# Edits at a nanobody interface with acyl-coenzyme A thioesterase 13

The starting design is a 119-residue nanobody (VHH) directed at acyl-coenzyme A thioesterase 13 from Thoracicalcarea. It does not settle into a dependable position on the target, so no contacts can be assigned to it. All structures described here, and every gain, loss or lack of change in binding, are computed estimates rather than measurements.

Target sequence (possibly one domain of the protein): MLSIFGRLSLMAMRPSTIATRLYSGHDQHVFSMVQQILKTATTTTGFDRMASNMEVVSVEPGKVRVQFKVEEEHLNGHGTLHGGYTSFLTDLISTLALMTTGNGNPGVSTDLSVAYMRSAKLNEIITIDADTLKTGKLLTFSTVDFRNEAGKLIAQGKHTKFVGGGASS

Starting binder sequence: QVQLQESGGGLVQAGGSLRLSCAASGSTLSDYSLGWYRQAPGKLRELVAAIGVNGKAFYADSVKGRFTISRDNAKNTVYLQMNSLKAEDTAVYYCNAVRFSDYGYEFYWGQGTQVTVSS

In silico complex, binder last:
């Protein structure tokens, strides 16, 4: 039995004709921005549509929590969550978390790795926590934790991005 | 700085259509992700539709098949075509523009336009 605490609805944002603030962890504009980017990036005919069932749960500076239900299209040939999909999510969700920090530079990946610890099955709800651990002048370092409904770690991703040269993509 | 101005709201009978427009001044919208949100009295503002820089669109489940978001970068404008309107679509509609810059994220909101659907 899964107990999912209520989804965060988009917060009531009062109209503002000026968006001048660099955000903090309590800025509801940042939550809406992450949600908007995730939804537009995954509403596509290409591969990224695989994450179209992803829901943003919370956003803080450098940190993004999302959730998804494992569906048939996410499974490998053994009927468990595909490791390649977990690698893709490590890239996507850590990049969203990085975009909530400092200058918002998404950077360019230089290293991406995933340690796989437990399998996940069809219909399981997976919680993903991306955390930007360090933003240096040239490199950023992130972790992405994948947890099942029991709170057990099923995989952990690590992502290093180059940001020193004005990254594209 | 971007200023956003919505237009096209009003009173419409259930089953009718409206087209909302949001025109920008002060900068071009071409590198912004654009969205339409709505807020009914006593409720939180919710994302209705969004369109990325690459033209890919997202829709809330409650409006899929009825609403269409589009962008015209040459006119610096984003649109929301709303068909088959229902009473539950009554709300103030806000457009939004978002991008990443050297100084962090930029958010811009319009002032809102009222849409009222009578049954």

Residues are numbered sequentially along each chain, not by an antibody scheme. Every edit is in the binder, and each mutant is built on and compared with the best design so far.

## The CDR2 and CDR3 loops

A57V enlarges Ala57 in CDR2, a residue with no assignable target partner. The edit is predicted to diminish binding and is dropped. The mutant's placement is also uncertain, so contacts offer no explanation.

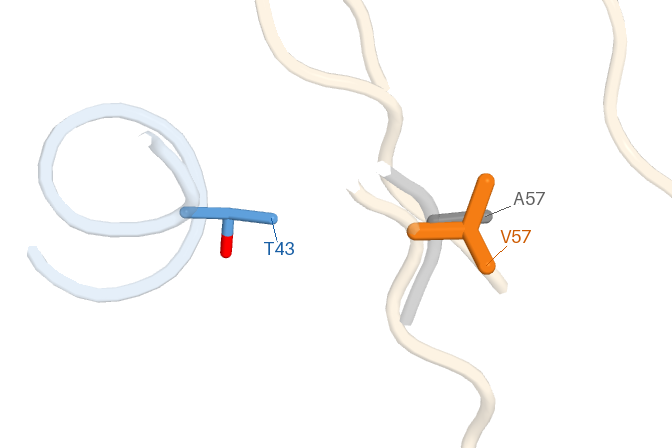
A57V near target Thr43, with the old binder laid onto the new pose; the old side chain is gray, the new one orange and the target's residues blue. These views use one predicted model apiece and draw its polar contacts as dashes; the description keeps to bonds found in a majority of the models.

F58T replaces the neighboring Phe58, whose contacts are likewise unknown, with a small polar residue. This mutant is expected to be a weaker binder. It finds no reliable pose, and the starting design is retained.

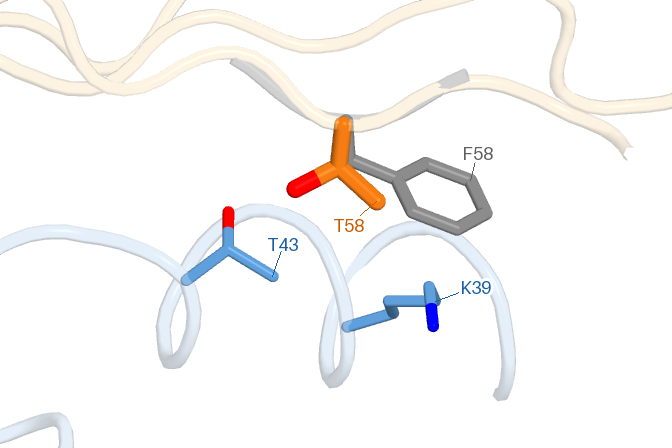
F58T near target Lys39 and Thr43, with the old binder laid onto the new pose.

F58D puts a negative charge in place of the same ring. The modelled interaction gets weaker and the edit is set aside. With the binding position still unresolved, the loss cannot be tied to any particular target residue.

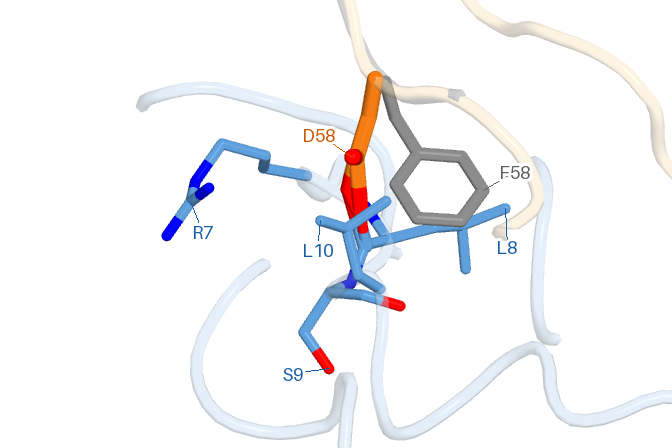
F58D near target Arg7, Leu8, Ser9 and Leu10, with the old binder laid onto the new pose.

F58N substitutes a neutral amide, close to aspartate in size. The result is a poorer predicted binder, again without a trustworthy pose, so Phe58 stays. Threonine, aspartate and asparagine are all smaller and more polar than phenylalanine, and the loss of nonpolar surface may be their common cost.

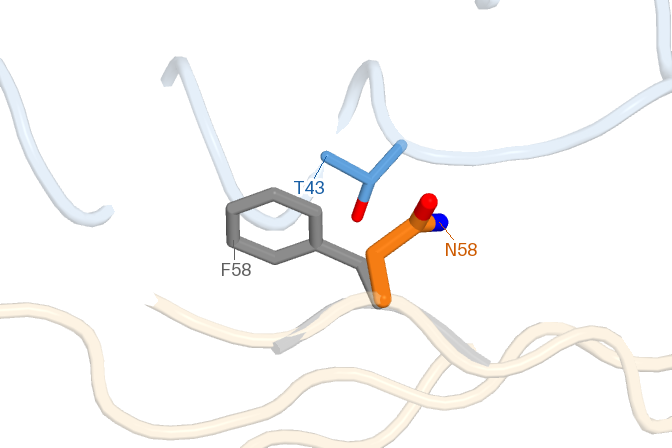
F58N near target Thr43, with the old binder laid onto the new pose.

Y105W enlarges the aromatic ring of Tyr105 in CDR3, which has no defined partner in the starting design. The edit is predicted to destabilize the complex and is not kept. The pose is too uncertain to show why.

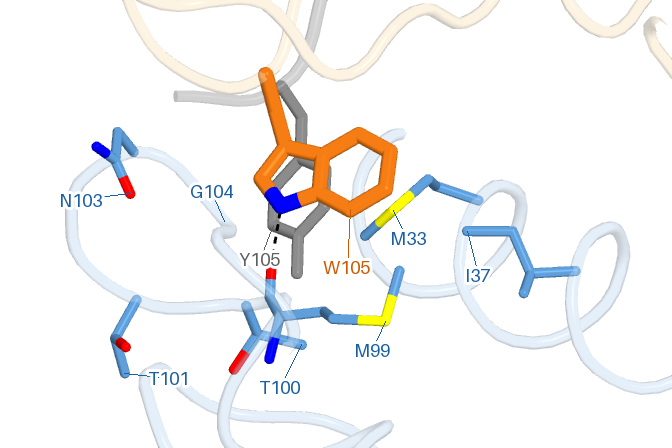
Y105W with target residues including Met33, Ile37, Met99 and Gly104.

## CDR1, position 58 and the base of CDR3

L34S exchanges Leu34 in CDR1, also without assignable contacts, for a small polar residue. The edit is predicted to boost binding, and the mutant becomes the best design so far. The binder now takes up a defined position, in which Ser34 only grazes target Gln36. So light a contact does not explain the gain. An indirect effect on the shape of CDR1 is possible, since this position usually points into the core of an antibody domain.

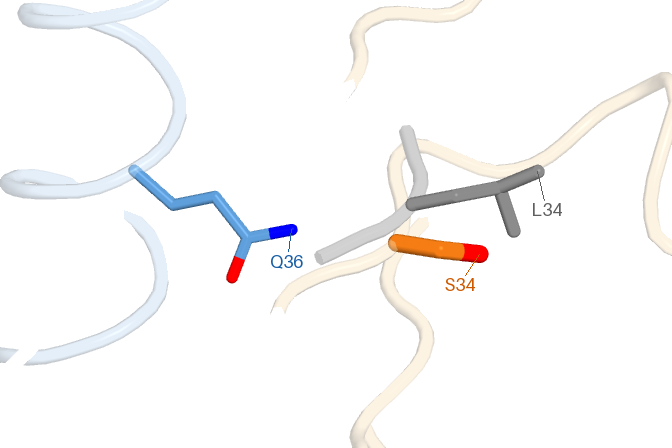
L34S beside target Gln36.

F58Y+F100V adds a hydroxyl to binder Phe58, which lies against target Lys39, and shrinks Phe100 in CDR3, which rests on target Ile37 and Met99. The modelled interaction gets much stronger, and both edits are carried forward.

Tyr58 stays against Lys39, where a ring can cover the nonpolar stem of the lysine. Val100 keeps Ile37 and Met99 and also reaches target Pro106. Nearby, binder Val98 comes to rest on target Gln36 and Ile37, while binder Ser33 gains packing against target Thr40 and loses a hydrogen bond from its backbone to Gln36. A compact valine may let the binder sit closer to the target helix, but the edits arrive together and neither can be credited alone.

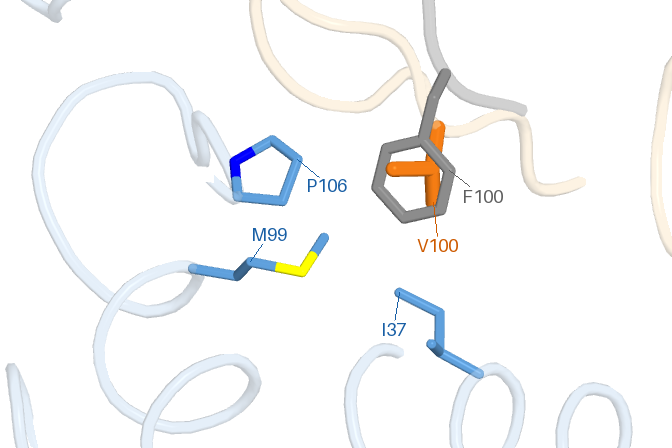
F100V with target Ile37, Met99 and Pro106, with the old binder laid onto the new pose.

V98L lengthens Val98 in CDR3, which contacts target Gln36 and Ile37. The edit is predicted to stabilize the complex, making this mutant the best design so far. Leu98 preserves both contacts and extends to target Met33. Met33 and Ile37 lie one helical turn apart and form a hydrophobic patch, which the longer leucine probably covers more fully.

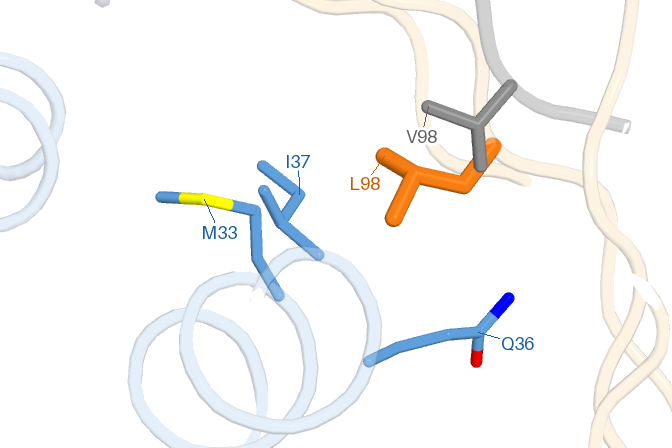
V98L with target Met33, Gln36 and Ile37.

## Position 58 and the tip of CDR3

Y58V+Y103T removes two aromatic rings from the binder. Tyr58 lies against target Lys39, while Tyr103 touches target Gly166 and hydrogen-bonds through its backbone to target Asn103. Predicted binding is essentially unchanged, and the edits are not adopted. Val58 still meets Lys39, whereas Thr103 only brushes target Asn103 and Asn105. Unless the effects cancel, neither ring is essential here, and a smaller nonpolar group may be enough against the lysine.

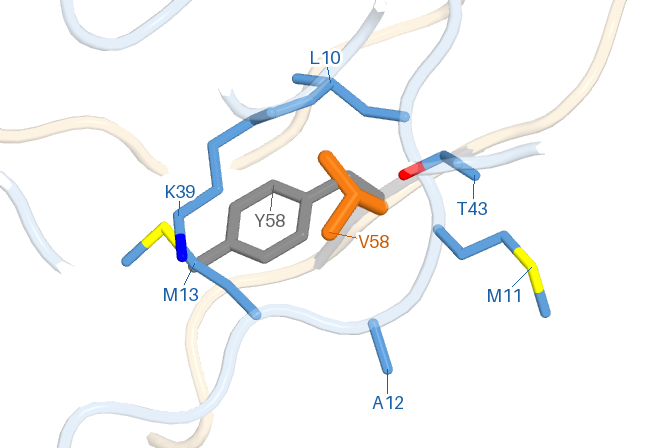
Y58V with target residues including Lys39 and Thr43, with the old binder laid onto the new pose.

Y58T+G104I alters Tyr58, the partner of target Lys39, together with binder Gly104, which skims the target loop from Asn103 to Pro106. This mutant is expected to be a far weaker binder and is discarded.

Thr58 contacts target Thr43 instead of Lys39, and Ile104 keeps only a faint touch on Pro106. Binder Asp102 gains a backbone-to-backbone hydrogen bond with target Gly107 and packs against target Val108, but binder Leu98 loses target Met33. The interface appears to have shifted, and the new contacts evidently do not compensate. A branched side chain may distort a turn that relies on glycine's flexibility, although threonine at position 58 was also unfavorable in the starting design, so either edit could be responsible.

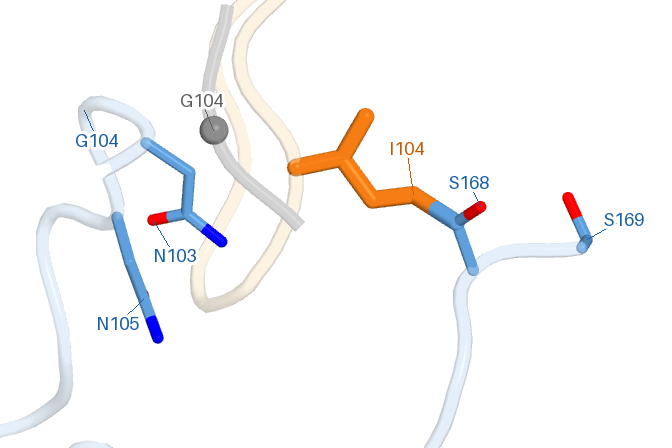
G104I with target residues including Asn103, Gly104 and Asn105.

## CDR1 and the second half of CDR3

S33R places a long, positively charged side chain at binder Ser33, which hydrogen-bonds to target Gln36. The edit is predicted to diminish binding sharply, so serine is retained. The mutant no longer has a dependable pose. Arginine probably cannot fit where serine sits close to the helix, and it is unlikely to reproduce that short-range hydrogen bond.

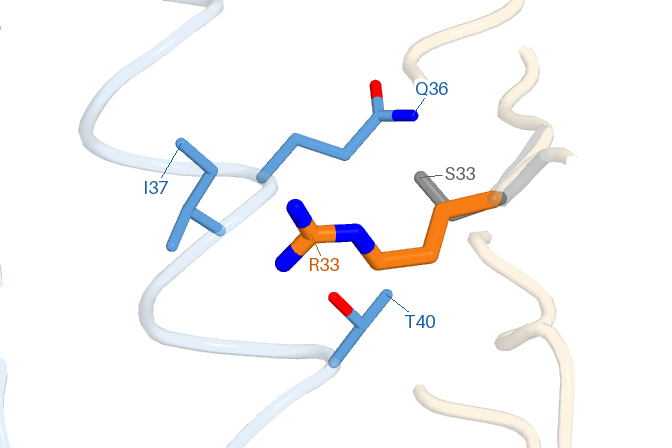
S33R with target Gln36, Ile37 and Thr40, with the mutant laid onto the earlier design's pose.

Y105S removes the ring of binder Tyr105, which lies across target Met33, Met99 and Gly104. The modelled interaction stays about as strong, and the best design so far stands. Ser105 gives up the methionines but still packs against target Gly104, hydrogen-bonds to that residue's backbone, and forms a backbone-to-backbone bond with target Asn103. Elsewhere, binder Val100 registers a contact with target Pro106, and binder Tyr103 loses target Gly166. Polar bonds to the loop may offset the lost hydrophobic packing.

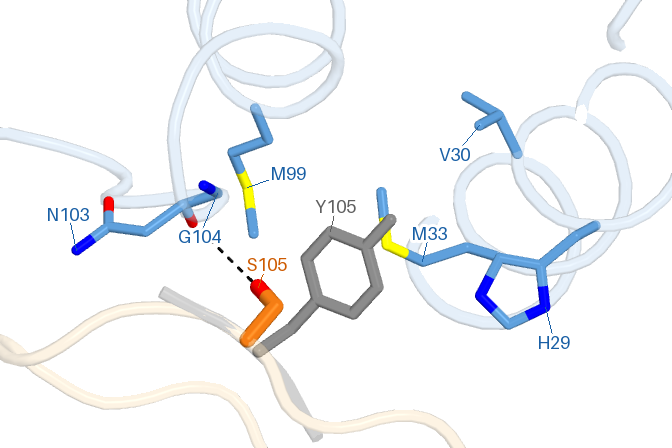
Y105S with target residues including Met33, Met99, Asn103 and Gly104.

S34L restores the original leucine at binder Ser34, which is in marginal contact with target Gln36. The mutant is neither a better nor a poorer predicted binder, and Ser34 remains. Leu34 touches Gln36 just as lightly, while binder Leu98 loses target Met33 and binder Tyr103 loses target Gly166. The earlier advantage of serine thus seems to depend on context, fading once positions 58, 98 and 100 have changed.

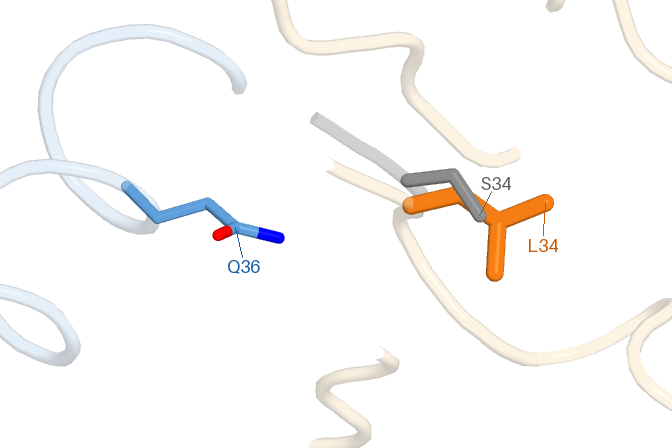
S34L beside target Gln36.

D102S+Y103F removes the charge of binder Asp102, which grazes target Asn105 and Gly166, and the hydroxyl of binder Tyr103, which contacts target Asn103 and Gly166. The pair has no clear effect on predicted binding and is not carried forward. Ser102 lightly touches target Asn105 and Pro106. Phe103 loses Gly166 but keeps the hydrogen bond to Asn103, as expected for a bond made by the binder's backbone. Neither the charge nor the hydroxyl appears to matter much.

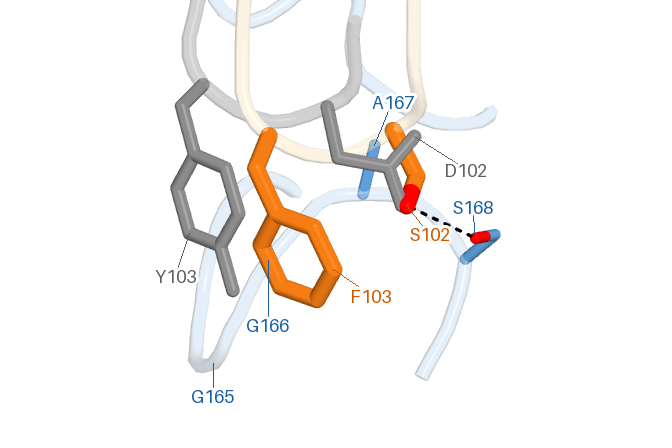
D102S+Y103F with target Gly165, Gly166, Ala167 and Ser168.

D102E keeps the charge of Asp102 but lengthens the side chain beside target Asn105 and Gly166. The predicted stability of the complex is about the same, so aspartate stays. Glu102 skims the same residues and target Ala167 as well. The position probably lies at the rim of the interface, where extra reach finds little to hold.

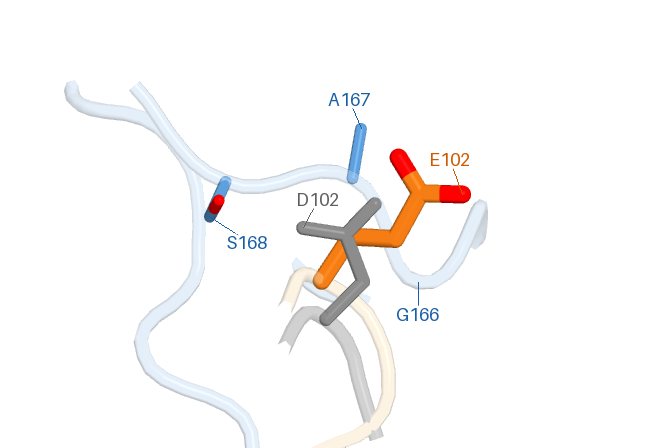
D102E with target Gly166, Ala167 and Ser168.

F107L replaces the ring of binder Phe107, which rests on target His29, Ser32 and Met33, with an aliphatic side chain. This mutant is expected to bind about equally well and is not adopted. Leu107 loses Ser32 but retains His29 and Met33, suggesting that nonpolar bulk matters more here than aromatic character.

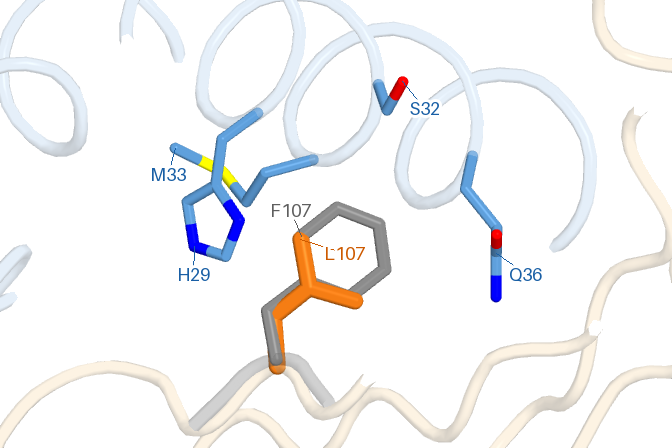
F107L with target His29, Ser32, Met33 and Gln36.

## The complete interface

The best design overall carries L34S+F58Y+V98L+F100V. It is a far better predicted binder than the starting design, and its interface is modelled with confidence.

Final binder sequence: QVQLQESGGGLVQAGGSLRLSCAASGSTLSDYSSGWYRQAPGKLRELVAAIGVNGKAYYADSVKGRFTISRDNAKNTVYLQMNSLKAEDTAVYYCNALRVSDYGYEFYWGQGTQVTVSS

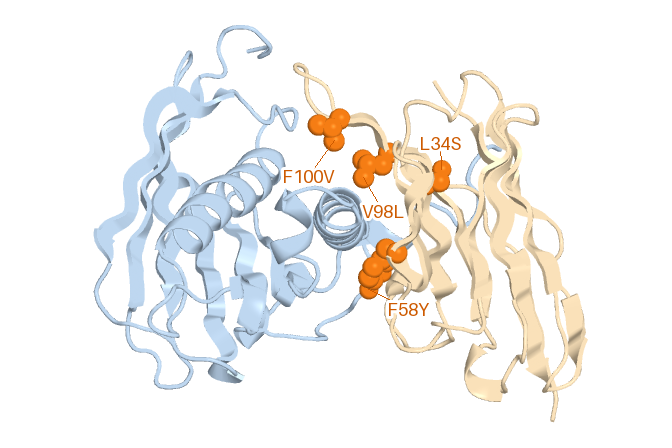
The whole final complex, with the target pale blue, the binder pale orange and the side chains that differ from the start as orange spheres.

The predictions favor a binder that lies along the target helix from His29 to Thr40 and covers the hydrophobic patch of Met33, Ile37 and Met99. In the binder, leucine is preferred over valine at position 98, the compact Val100 fits beside it, and either phenylalanine or leucine serves at position 107. Binder position 105 can cover the methionines with tyrosine or bond to the adjoining loop with serine.

Target Gln36 is the polar center, hydrogen-bonded by binder Ser33, Tyr37 and Asn96. Binder Tyr37 also bonds to the backbone of target Ser32, and binder Trp109 to target His29. Further along, binder Leu47 and Tyr58 cover target Lys39, binder Asn54 bonds to the backbone of target Thr43, and binder Lys56 lies against Thr43 and Thr44. Of these binder residues, only positions 33 and 58 are varied, so the importance of the others is inferred from structure alone.

The predictions favor keeping binder position 33 small and able to hydrogen-bond, and position 58 aromatic or otherwise nonpolar, while positions 34, 102 and 103 tolerate the alternatives tried on the final design. They argue most clearly against arginine at position 33 and against combining Thr58 with Ile104. With less certainty, because those mutants lack a reliable pose, they also disfavor small polar residues at position 58, valine at 57 and tryptophan at 105.